Designing a nanobody against a MerR family regulator

The starting design is a nanobody modelled against a MerR family transcriptional regulator from Actinomycetota, possibly just one domain of that protein. All structures and binding effects described here are inferred by computation; none has been observed.

Target: MEKDRRQGVYVISVAARLAEMHPQTLRMYERRGLLHPERAFNNRRRYSDDDLMRLRRIQELTSEGLNLSGVVRVLAMEKEMRVLKDKMANMEVEMTEAHRVMRQEILDIKSRIALRVKPVASIVQVKKVSRERPGR

Starting nanobody: EVQLVESGGGLVQAGGSLRLSCAASGFTSRNNLMTWYRQAPGKEREWVAAITYDGVSDYADSVKGRFTISRDNSKNTVYLQMNSLKPEDTAVYYCNVLILGSGGSSRSYWGQGTQVTVSS

The two are predicted to dock like this:
Amino acid sequence: MEKDRRQGVYVISVAARLAEMHPQTLRMYERRGLLHPERAFNNRRRYSDDDLMRLRRIQELTSEGLNLSGVVRVLAMEKEMRVLKDKMANMEVEMTEAHRVMRQEILDIKSRIALRVKPVASIVQVKKVSRERPGR
Amino acid sequence: EVQLVESGGGLVQAGGSLRLSCAASGFTSRNNLMTWYRQAPGKEREWVAAITYDGVSDYADSVKGRFTISRDNSKNTVYLQMNSLKPEDTAVYYCNVLILGSGGSSRSYWGQGTQVTVSS
């Protein structure tokens, strides 16, 4: 069950309290392009869960001594790292599947080579392995 | 492990009242936001009310003046007092906690929901 983390629901007083910031600071961040909260019908700002996470991250970075220019750079780098991590996860899935396919092809080739070469050794009965049913 | 258990739902006549409870466990961070959502059949989940650890609260326009969110931090429990109930309030009510962690991370947890039915 997933909630829409991008939906703006919270008023500025809730968002400011969770971020440990004055509401004017949130307004300044919006003017600087760091936040894009939704606007309600009465033009009031409504903050989302994603906005809260971003505000909390900004608060952490400023408390470590970064100025706003440094915060912008770190947030951009963190976004790029997430994209790269996602790409790496996808590559790992693709490599695992490719490796499985190549292993099967090698087994198939070995099977065909064994049929073309008559072994000198006696025939060995191999236990039959249960197979998956088609259509699952 | 974080657990949220809602209770207090039931069947009530229009104009009546119910009090929902959400007992929370498995976290100690005070940087959390507890929220009530509701979902009526065939509709998207709707935000209802939220409250911070220190008691800063807000409400959806559709329930403002009729519903009151509160919390008892000694019991780690959040309440939703629902007055002047209407048939439109019929829904499954879900408790949610958003826990803000370090590094700009967050985790969100849901309860199982409690059914509220308002008959005319």
């Amino acid at each position: 069950m997933e909630k829409d983390r991008r939906q703006g629901v919270y008023v500025i007083s809730v968002a400011a309290r969770l971020a440990e910031m004055h509401p004017q600071t949130l307004r300044m961040y919006e003017r600087r392009g760091l936040l894009h909260p939704e606007r309600a019908f009465n033009n009031r700002r409504r903050y989302s869960d994603d906005d809260l996470m971003r505000l909390r991250r900004i608060q952490e970075l400023t408390s470590e001594g970064l100025n706003l220019s440094g915060v912008v750079r770190v947030l951009a780098m963190e976004k790029e790292m997430r994209v790269l991590k996602d790409k790496m996860a996808n590559m790992e899935v693709e490599m695992t599947e490719a490796h499985r396919v190549m292993r099967q092809e090698i087994l198939d080739i070995k099977s065909r080579i064994a049929l073309r070469v008559k072994p000198v050794a006696s025939i060995v009965q191999v236990k039959k392995v249960s197979r998956e049913r088609p259509g699952r | 492990e974080v657990q949220l258990v809602e209770s207090g739902g039931g069947l009530v006549q229009a104009g009546g009242s119910l009090r929902l409870s959400c007992a929370a466990s498995g976290f100690t961070s005070r940087n959390n936001l507890m929220t009530w959502y509701r979902q009526a059949p065939g509709k998207e989940r709707e935000w209802v009310a939220a409250i911070t650890y220190d008691g800063v609260s807000d409400y959806a326009d559709s329930v403002k003046g009729r519903f009151t969110i509160s919390r008892d931090n000694s019991k780690n429990t959040v309440y939703l007092q629902m007055n002047s109930l209407k048939p439109e309030d019929t829904a499954v009510y879900y408790c949610n906690v958003l826990i803000l962690g370090s590094g700009g991370s967050s985790r969100s947890y849901w309860g199982q929901g409690t059914q509220v039915t308002v008959s005319s």

Both chains are numbered sequentially, without an antibody numbering scheme. The nanobody's CDR1 and CDR2 cover the target's stretch from Y10 to L18, with salt bridges from binder D54 to target R17 and binder D58 to target R46. CDR3 lies along the target helix running from D49 to E60, while the framework meets target M1, K3 and V9. Each trial makes two changes to the nanobody and is compared with the incumbent, the best design so far.

1. N96M with G101R is predicted to destabilize the complex greatly. Binder N96 hydrogen-bonds to target K3, and G101 grazes target R56 and E60. Methionine gives up the polar amide, and arginine brings positive charge near R56. Either could matter, but the variant has no reliable pose in which to check.

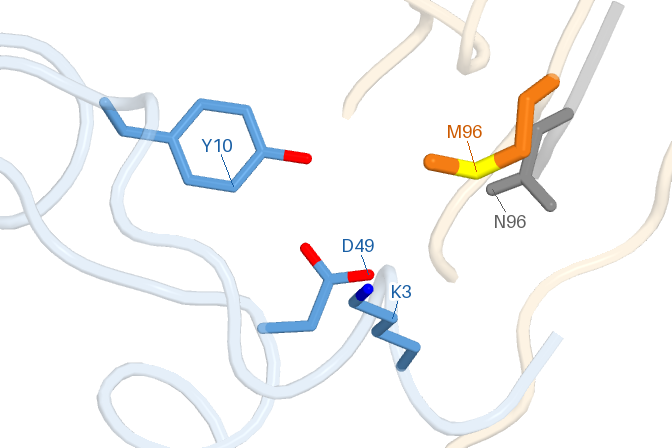
N96M near target K3, Y10 and D49, with the old side chain gray, the new one orange and target residues blue. Only one of the repeated predictions is pictured each time, with dashes for its possible hydrogen bonds; the text goes by what most predictions agree on, which may be fewer bonds.

2. N31W with V56D scores below the incumbent. Binder N31 only brushes target R56, whereas V56 rests against target S13, V14 and R17. The new pose is uncertain, but putting a carboxylate against the nonpolar V14 is a plausible cost.

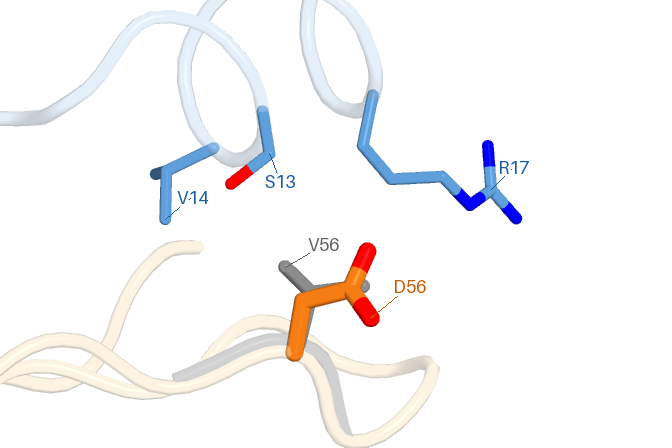
V56D laid onto the earlier pose, with target S13, V14 and R17.

3. L98F with G103Y is predicted to stabilize the complex, and both changes are kept. Binder L98 lies against target D49; the larger phenylalanine also reaches target L18 and L52. Y103 keeps the backbone hydrogen bond to target E60 and adds packing against target R57. Binder L100 gains target M53, while binder T52 loses target L18. Both rings probably help by covering more surface, though their shares cannot be separated.

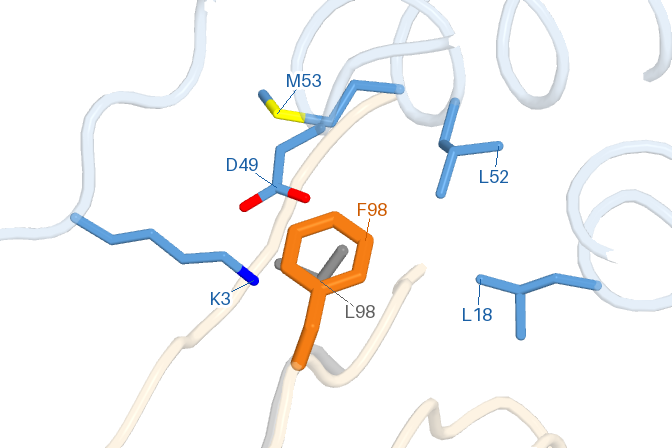
L98F among target K3, L18, D49, L52 and M53.

4. T52Q with D58E scores far below the incumbent. Binder T52 sits against target V14 and R17, and D58 touches target V11 while pairing with R46. The variant cannot be placed with confidence. Since glutamate preserves the charge, extra length at one or both positions is a reasonable suspect.

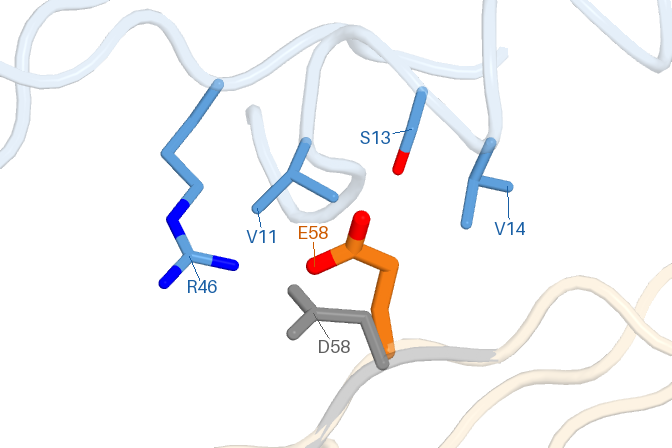
D58E laid onto the earlier pose, with target V11, S13, V14 and R46.

5. For N31V with L100F, the prediction is strong destabilization. Binder N31 is peripheral, but L100 nestles among target L18, L52, M53 and R56. A rigid ring may fit there less well than a branched leucine, although no dependable pose shows this.

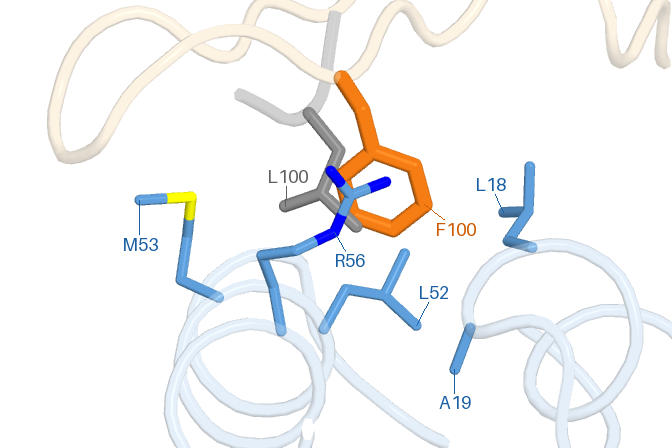
L100F with target L18, A19, L52, M53 and R56.

6. L100F returns with G104Y and again scores far below the incumbent. This time the contacts can be read: F100 keeps target L18, L52 and R56 but trades M53 for A19. Binder G104 skims target M53, whereas Y104 finds no lasting partner. Binder G101 gains a backbone hydrogen bond to target R56 and binder Y103 picks up M53, but CDR2 loses contacts with target S13 and V14. The added bulk may shift the whole nanobody.

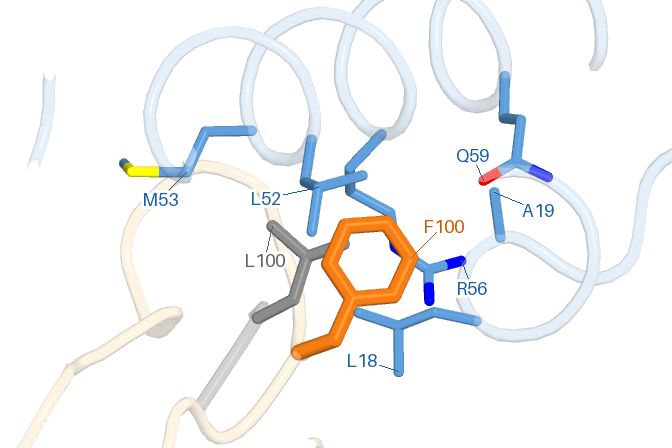
L100F with target L18, A19, L52, M53, R56 and Q59.

7. Combining L100R and Y103F is predicted to destabilize the complex severely. The first puts a charge into a largely hydrophobic patch, beside target R56. The second only removes a hydroxyl from a residue whose hydrogen bond to target E60 uses the backbone. Arginine seems the likelier cause, though the pose is unresolved.

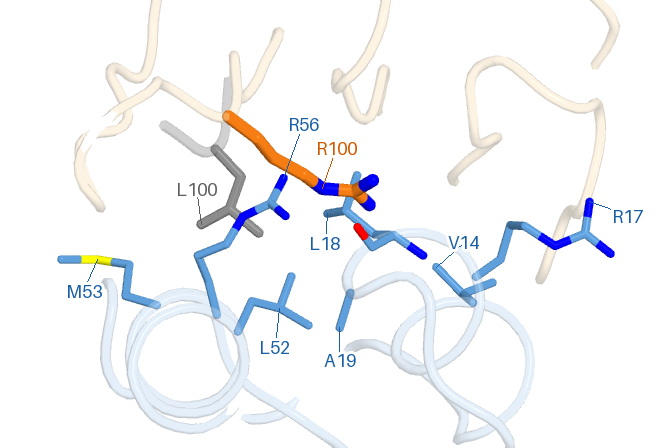
L100R laid onto the earlier pose, with target L18, L52, M53 and R56 among its neighbors.

8. T52Y with L100P also scores far below the incumbent. Tyrosine may crowd target V14 and R17, where threonine fits, while proline shortens the reach toward target L18 and L52 and constrains CDR3. No trustworthy pose distinguishes these explanations.

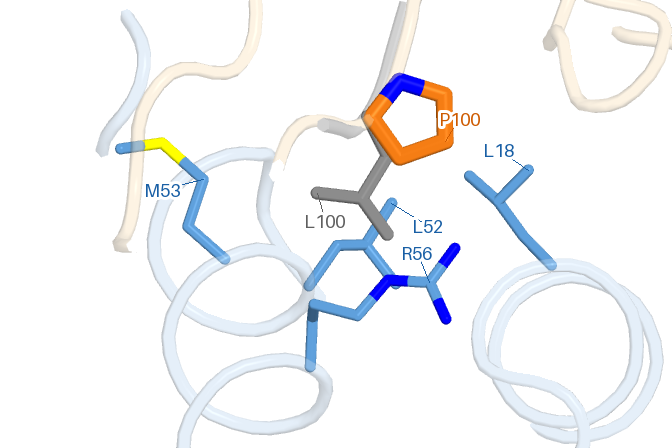
L100P laid onto the earlier pose, with target L18, L52, M53 and R56.

9. A large predicted destabilization follows D58R with F98H. Arginine replaces the partner of target R46 with a like charge, and histidine offers target L18 and L52 a smaller, more polar ring. Both look unfavorable, but the new contacts cannot be established.

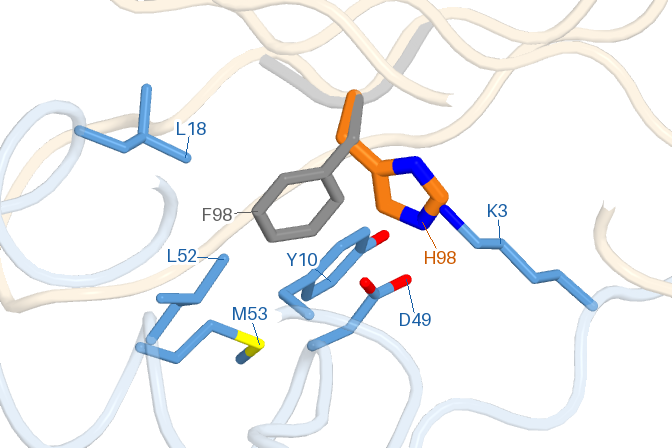
F98H laid onto the earlier pose, with nearby target residues including L18, D49, L52 and M53.

10. S57T with S106G scores above the incumbent and replaces it. Binder position 57 barely reaches target V14 before or after. Glycine at 106 gives up most of the serine's contact with target M53, and binder F98 exchanges target L18 for M53. Glycine may let the loop settle more comfortably, but the contacts do not clearly explain the gain.

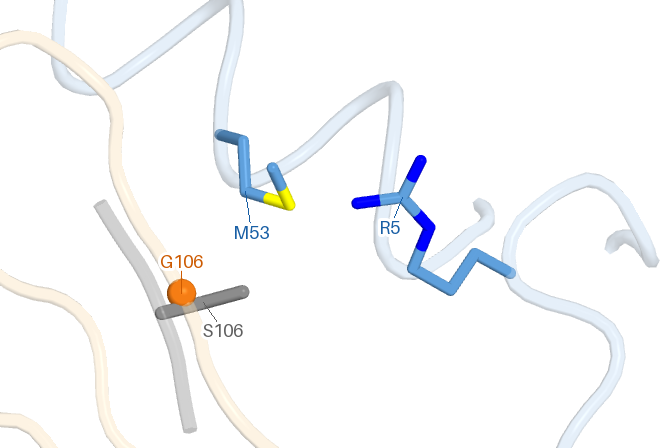
S106G with target R5 and M53.

11. N31L with G106A is predicted to destabilize the complex. Binder N31 grazes target L18, E20 and R56, whereas leucine makes no consistent contact. A106 restores packing on target M53, and binder D58 gains a hydrogen bond to the backbone of target V11. However, binder L33, V56 and L100 lose target V14, R17 and L18 respectively, which may outweigh those gains.

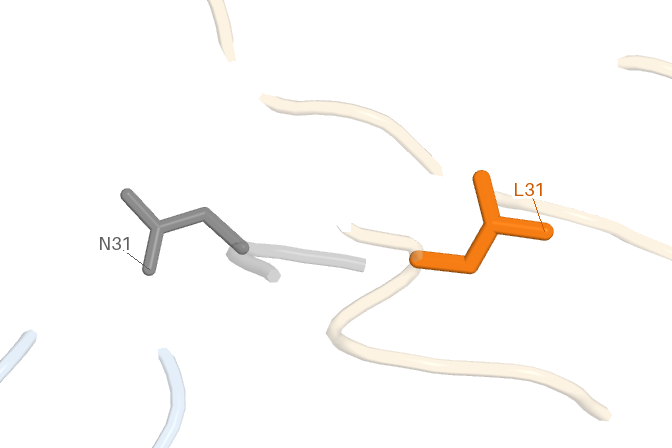
N31L, with the old binder laid onto the new pose and no target residue close enough to be drawn.

12. The pair L33N and G101Y scores below the incumbent. Binder L33 covers target Y10, V14 and L18; the polar asparagine lets go of V14. Y101 adds a backbone hydrogen bond to target R56, but binder L100 loses target L52. Again, a new hydrogen bond apparently fails to repay lost hydrophobic packing.

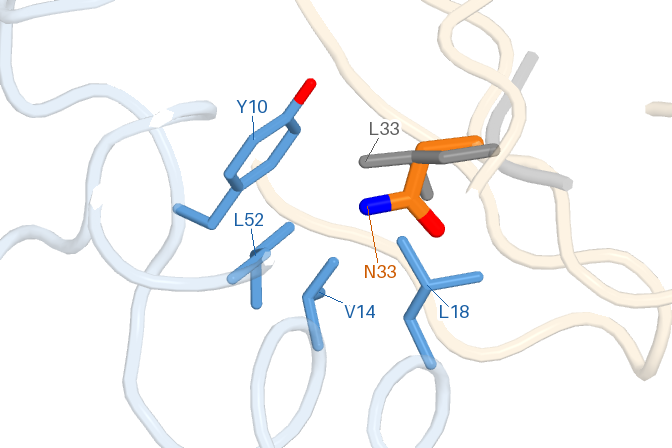
L33N with target Y10, V14, L18 and L52.

13. Together, N96Q and G106M are predicted to destabilize the complex sharply. Glutamine retains the amide that bonds to target K3 but moves it outward, and methionine adds bulk beside target M53. Without a credible pose this remains inference, but every side chain tried at binder 106 belongs to a design scoring below its glycine counterpart.

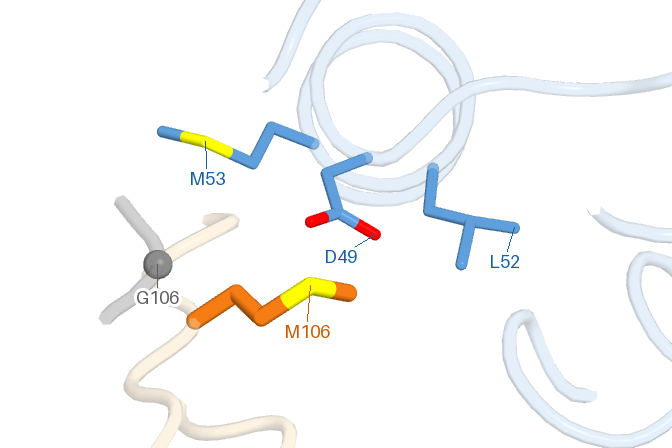
G106M with target D49, L52 and M53.

14. T52R with D54N scores far below the incumbent. Binder T52 and D54 both touch target R17, the aspartate through a salt bridge. The changes remove that negative charge and add a positive one next to it, so repulsion and crowding are plausible, although the binding geometry is uncertain.

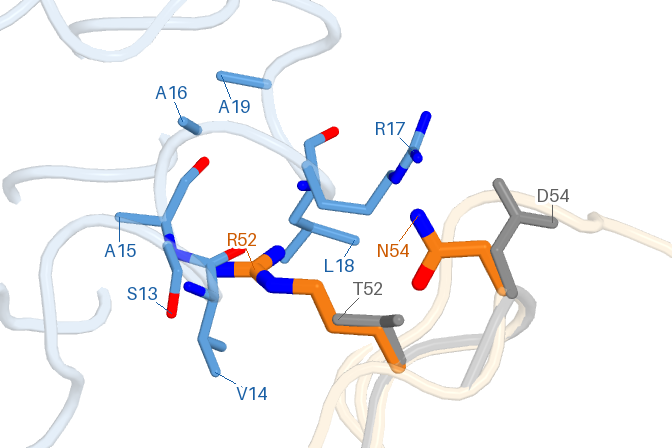
T52R and D54N laid onto the earlier pose, with target residues S13 through A19.

15. T57P with G104V is predicted to destabilize the complex greatly. Binder T57 only brushes target V14, and G104 brushes target M53, R57 and E60. Such light contacts explain little, and no firm pose emerges. Proline and valine both restrict the backbone, so loop shape may be responsible.

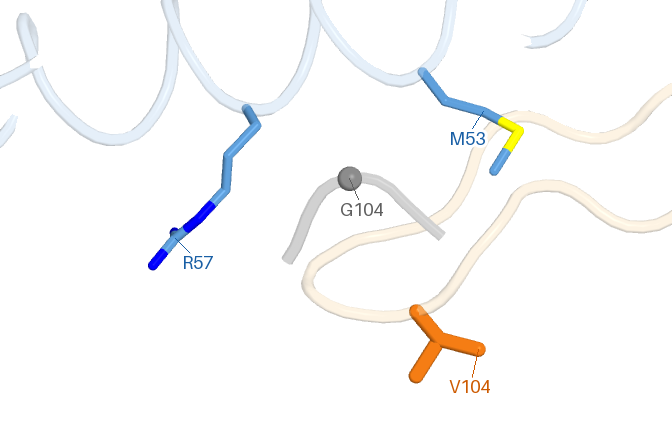
G104V laid onto the earlier pose, with target M53 and R57.

16. D58S with S108D scores above the incumbent, and both changes carry forward. Binder position 58 gives up its salt bridge to target R46, and the small serine hydrogen-bonds to the backbone of target V9 and V11. Binder S108 hardly touches target K3 and D49; aspartate packs against K3 and forms salt bridges with K3 and R5, apparently tolerating the like charge of D49. Binder W47 gains target Y10 and G106 gains a backbone hydrogen bond to target R5, while L100 loses target R56. Either change, or both, could supply the benefit.

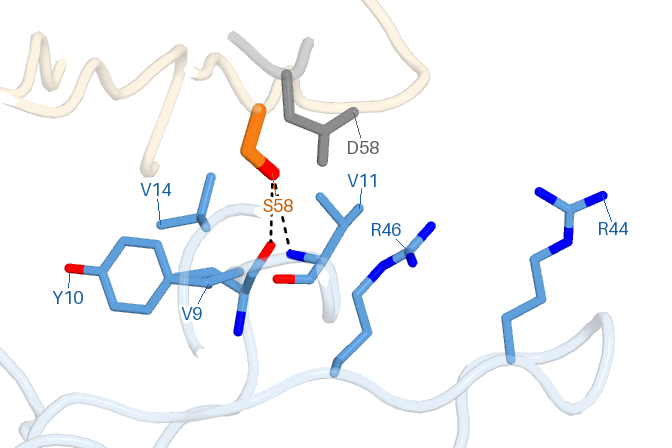
D58S with target V9, Y10, V11, V14, R44 and R46.

17. V56L with F98S scores far below the incumbent. Leucine enlarges the side chain facing target S13, V14 and R17, while serine removes the ring resting on target D49, L52 and M53. The pose is unreliable, but losing the ring is a likely cost, consistent with the histidine trial.

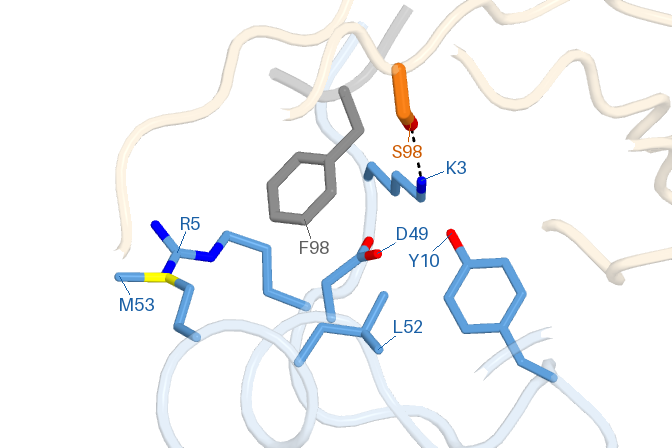
F98S laid onto the earlier pose, with nearby target residues including D49, L52 and M53.

The best design is therefore that of trial 16, carrying S57T, D58S, L98F, G103Y, S106G and S108D. It scores far above the start, and its interface is predicted with confidence.

Final nanobody: EVQLVESGGGLVQAGGSLRLSCAASGFTSRNNLMTWYRQAPGKEREWVAAITYDGVTSYADSVKGRFTISRDNSKNTVYLQMNSLKPEDTAVYYCNVFILGSYGSGRDYWGQGTQVTVSS

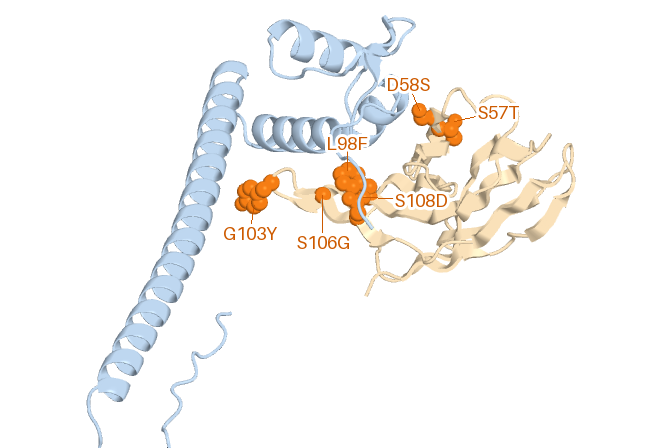
The final complex, with the target pale blue, the binder pale orange and side chains that differ from the start as orange spheres.

What does this target want? Because the changes come in pairs, preferences at single positions remain inferences. The predictions favor a hydrophobic center: binder L33 on target Y10, V14 and L18, with F98 and L100 sharing target L52 and M53, and Y103 further along against target R57. In CDR2 they favor compact side chains, with T52 and V56 beside target V14 and S58 bonding to the target backbone.

Around that center, the predictions favor polar partners for the target's basic residues: binder D54 for R17, N96 for K3, and D108 for K3 and R5. Framework Y37, W47, Y94 and W110 cover the target's N-terminal stretch and are never varied. The predictions favor keeping glycine at binder 101, 104 and 106, and avoiding added positive charge near the target's arginines, longer side chains at 52, 58 and 96, polar residues at 33 and 98, and a ring, charge or proline in place of L100.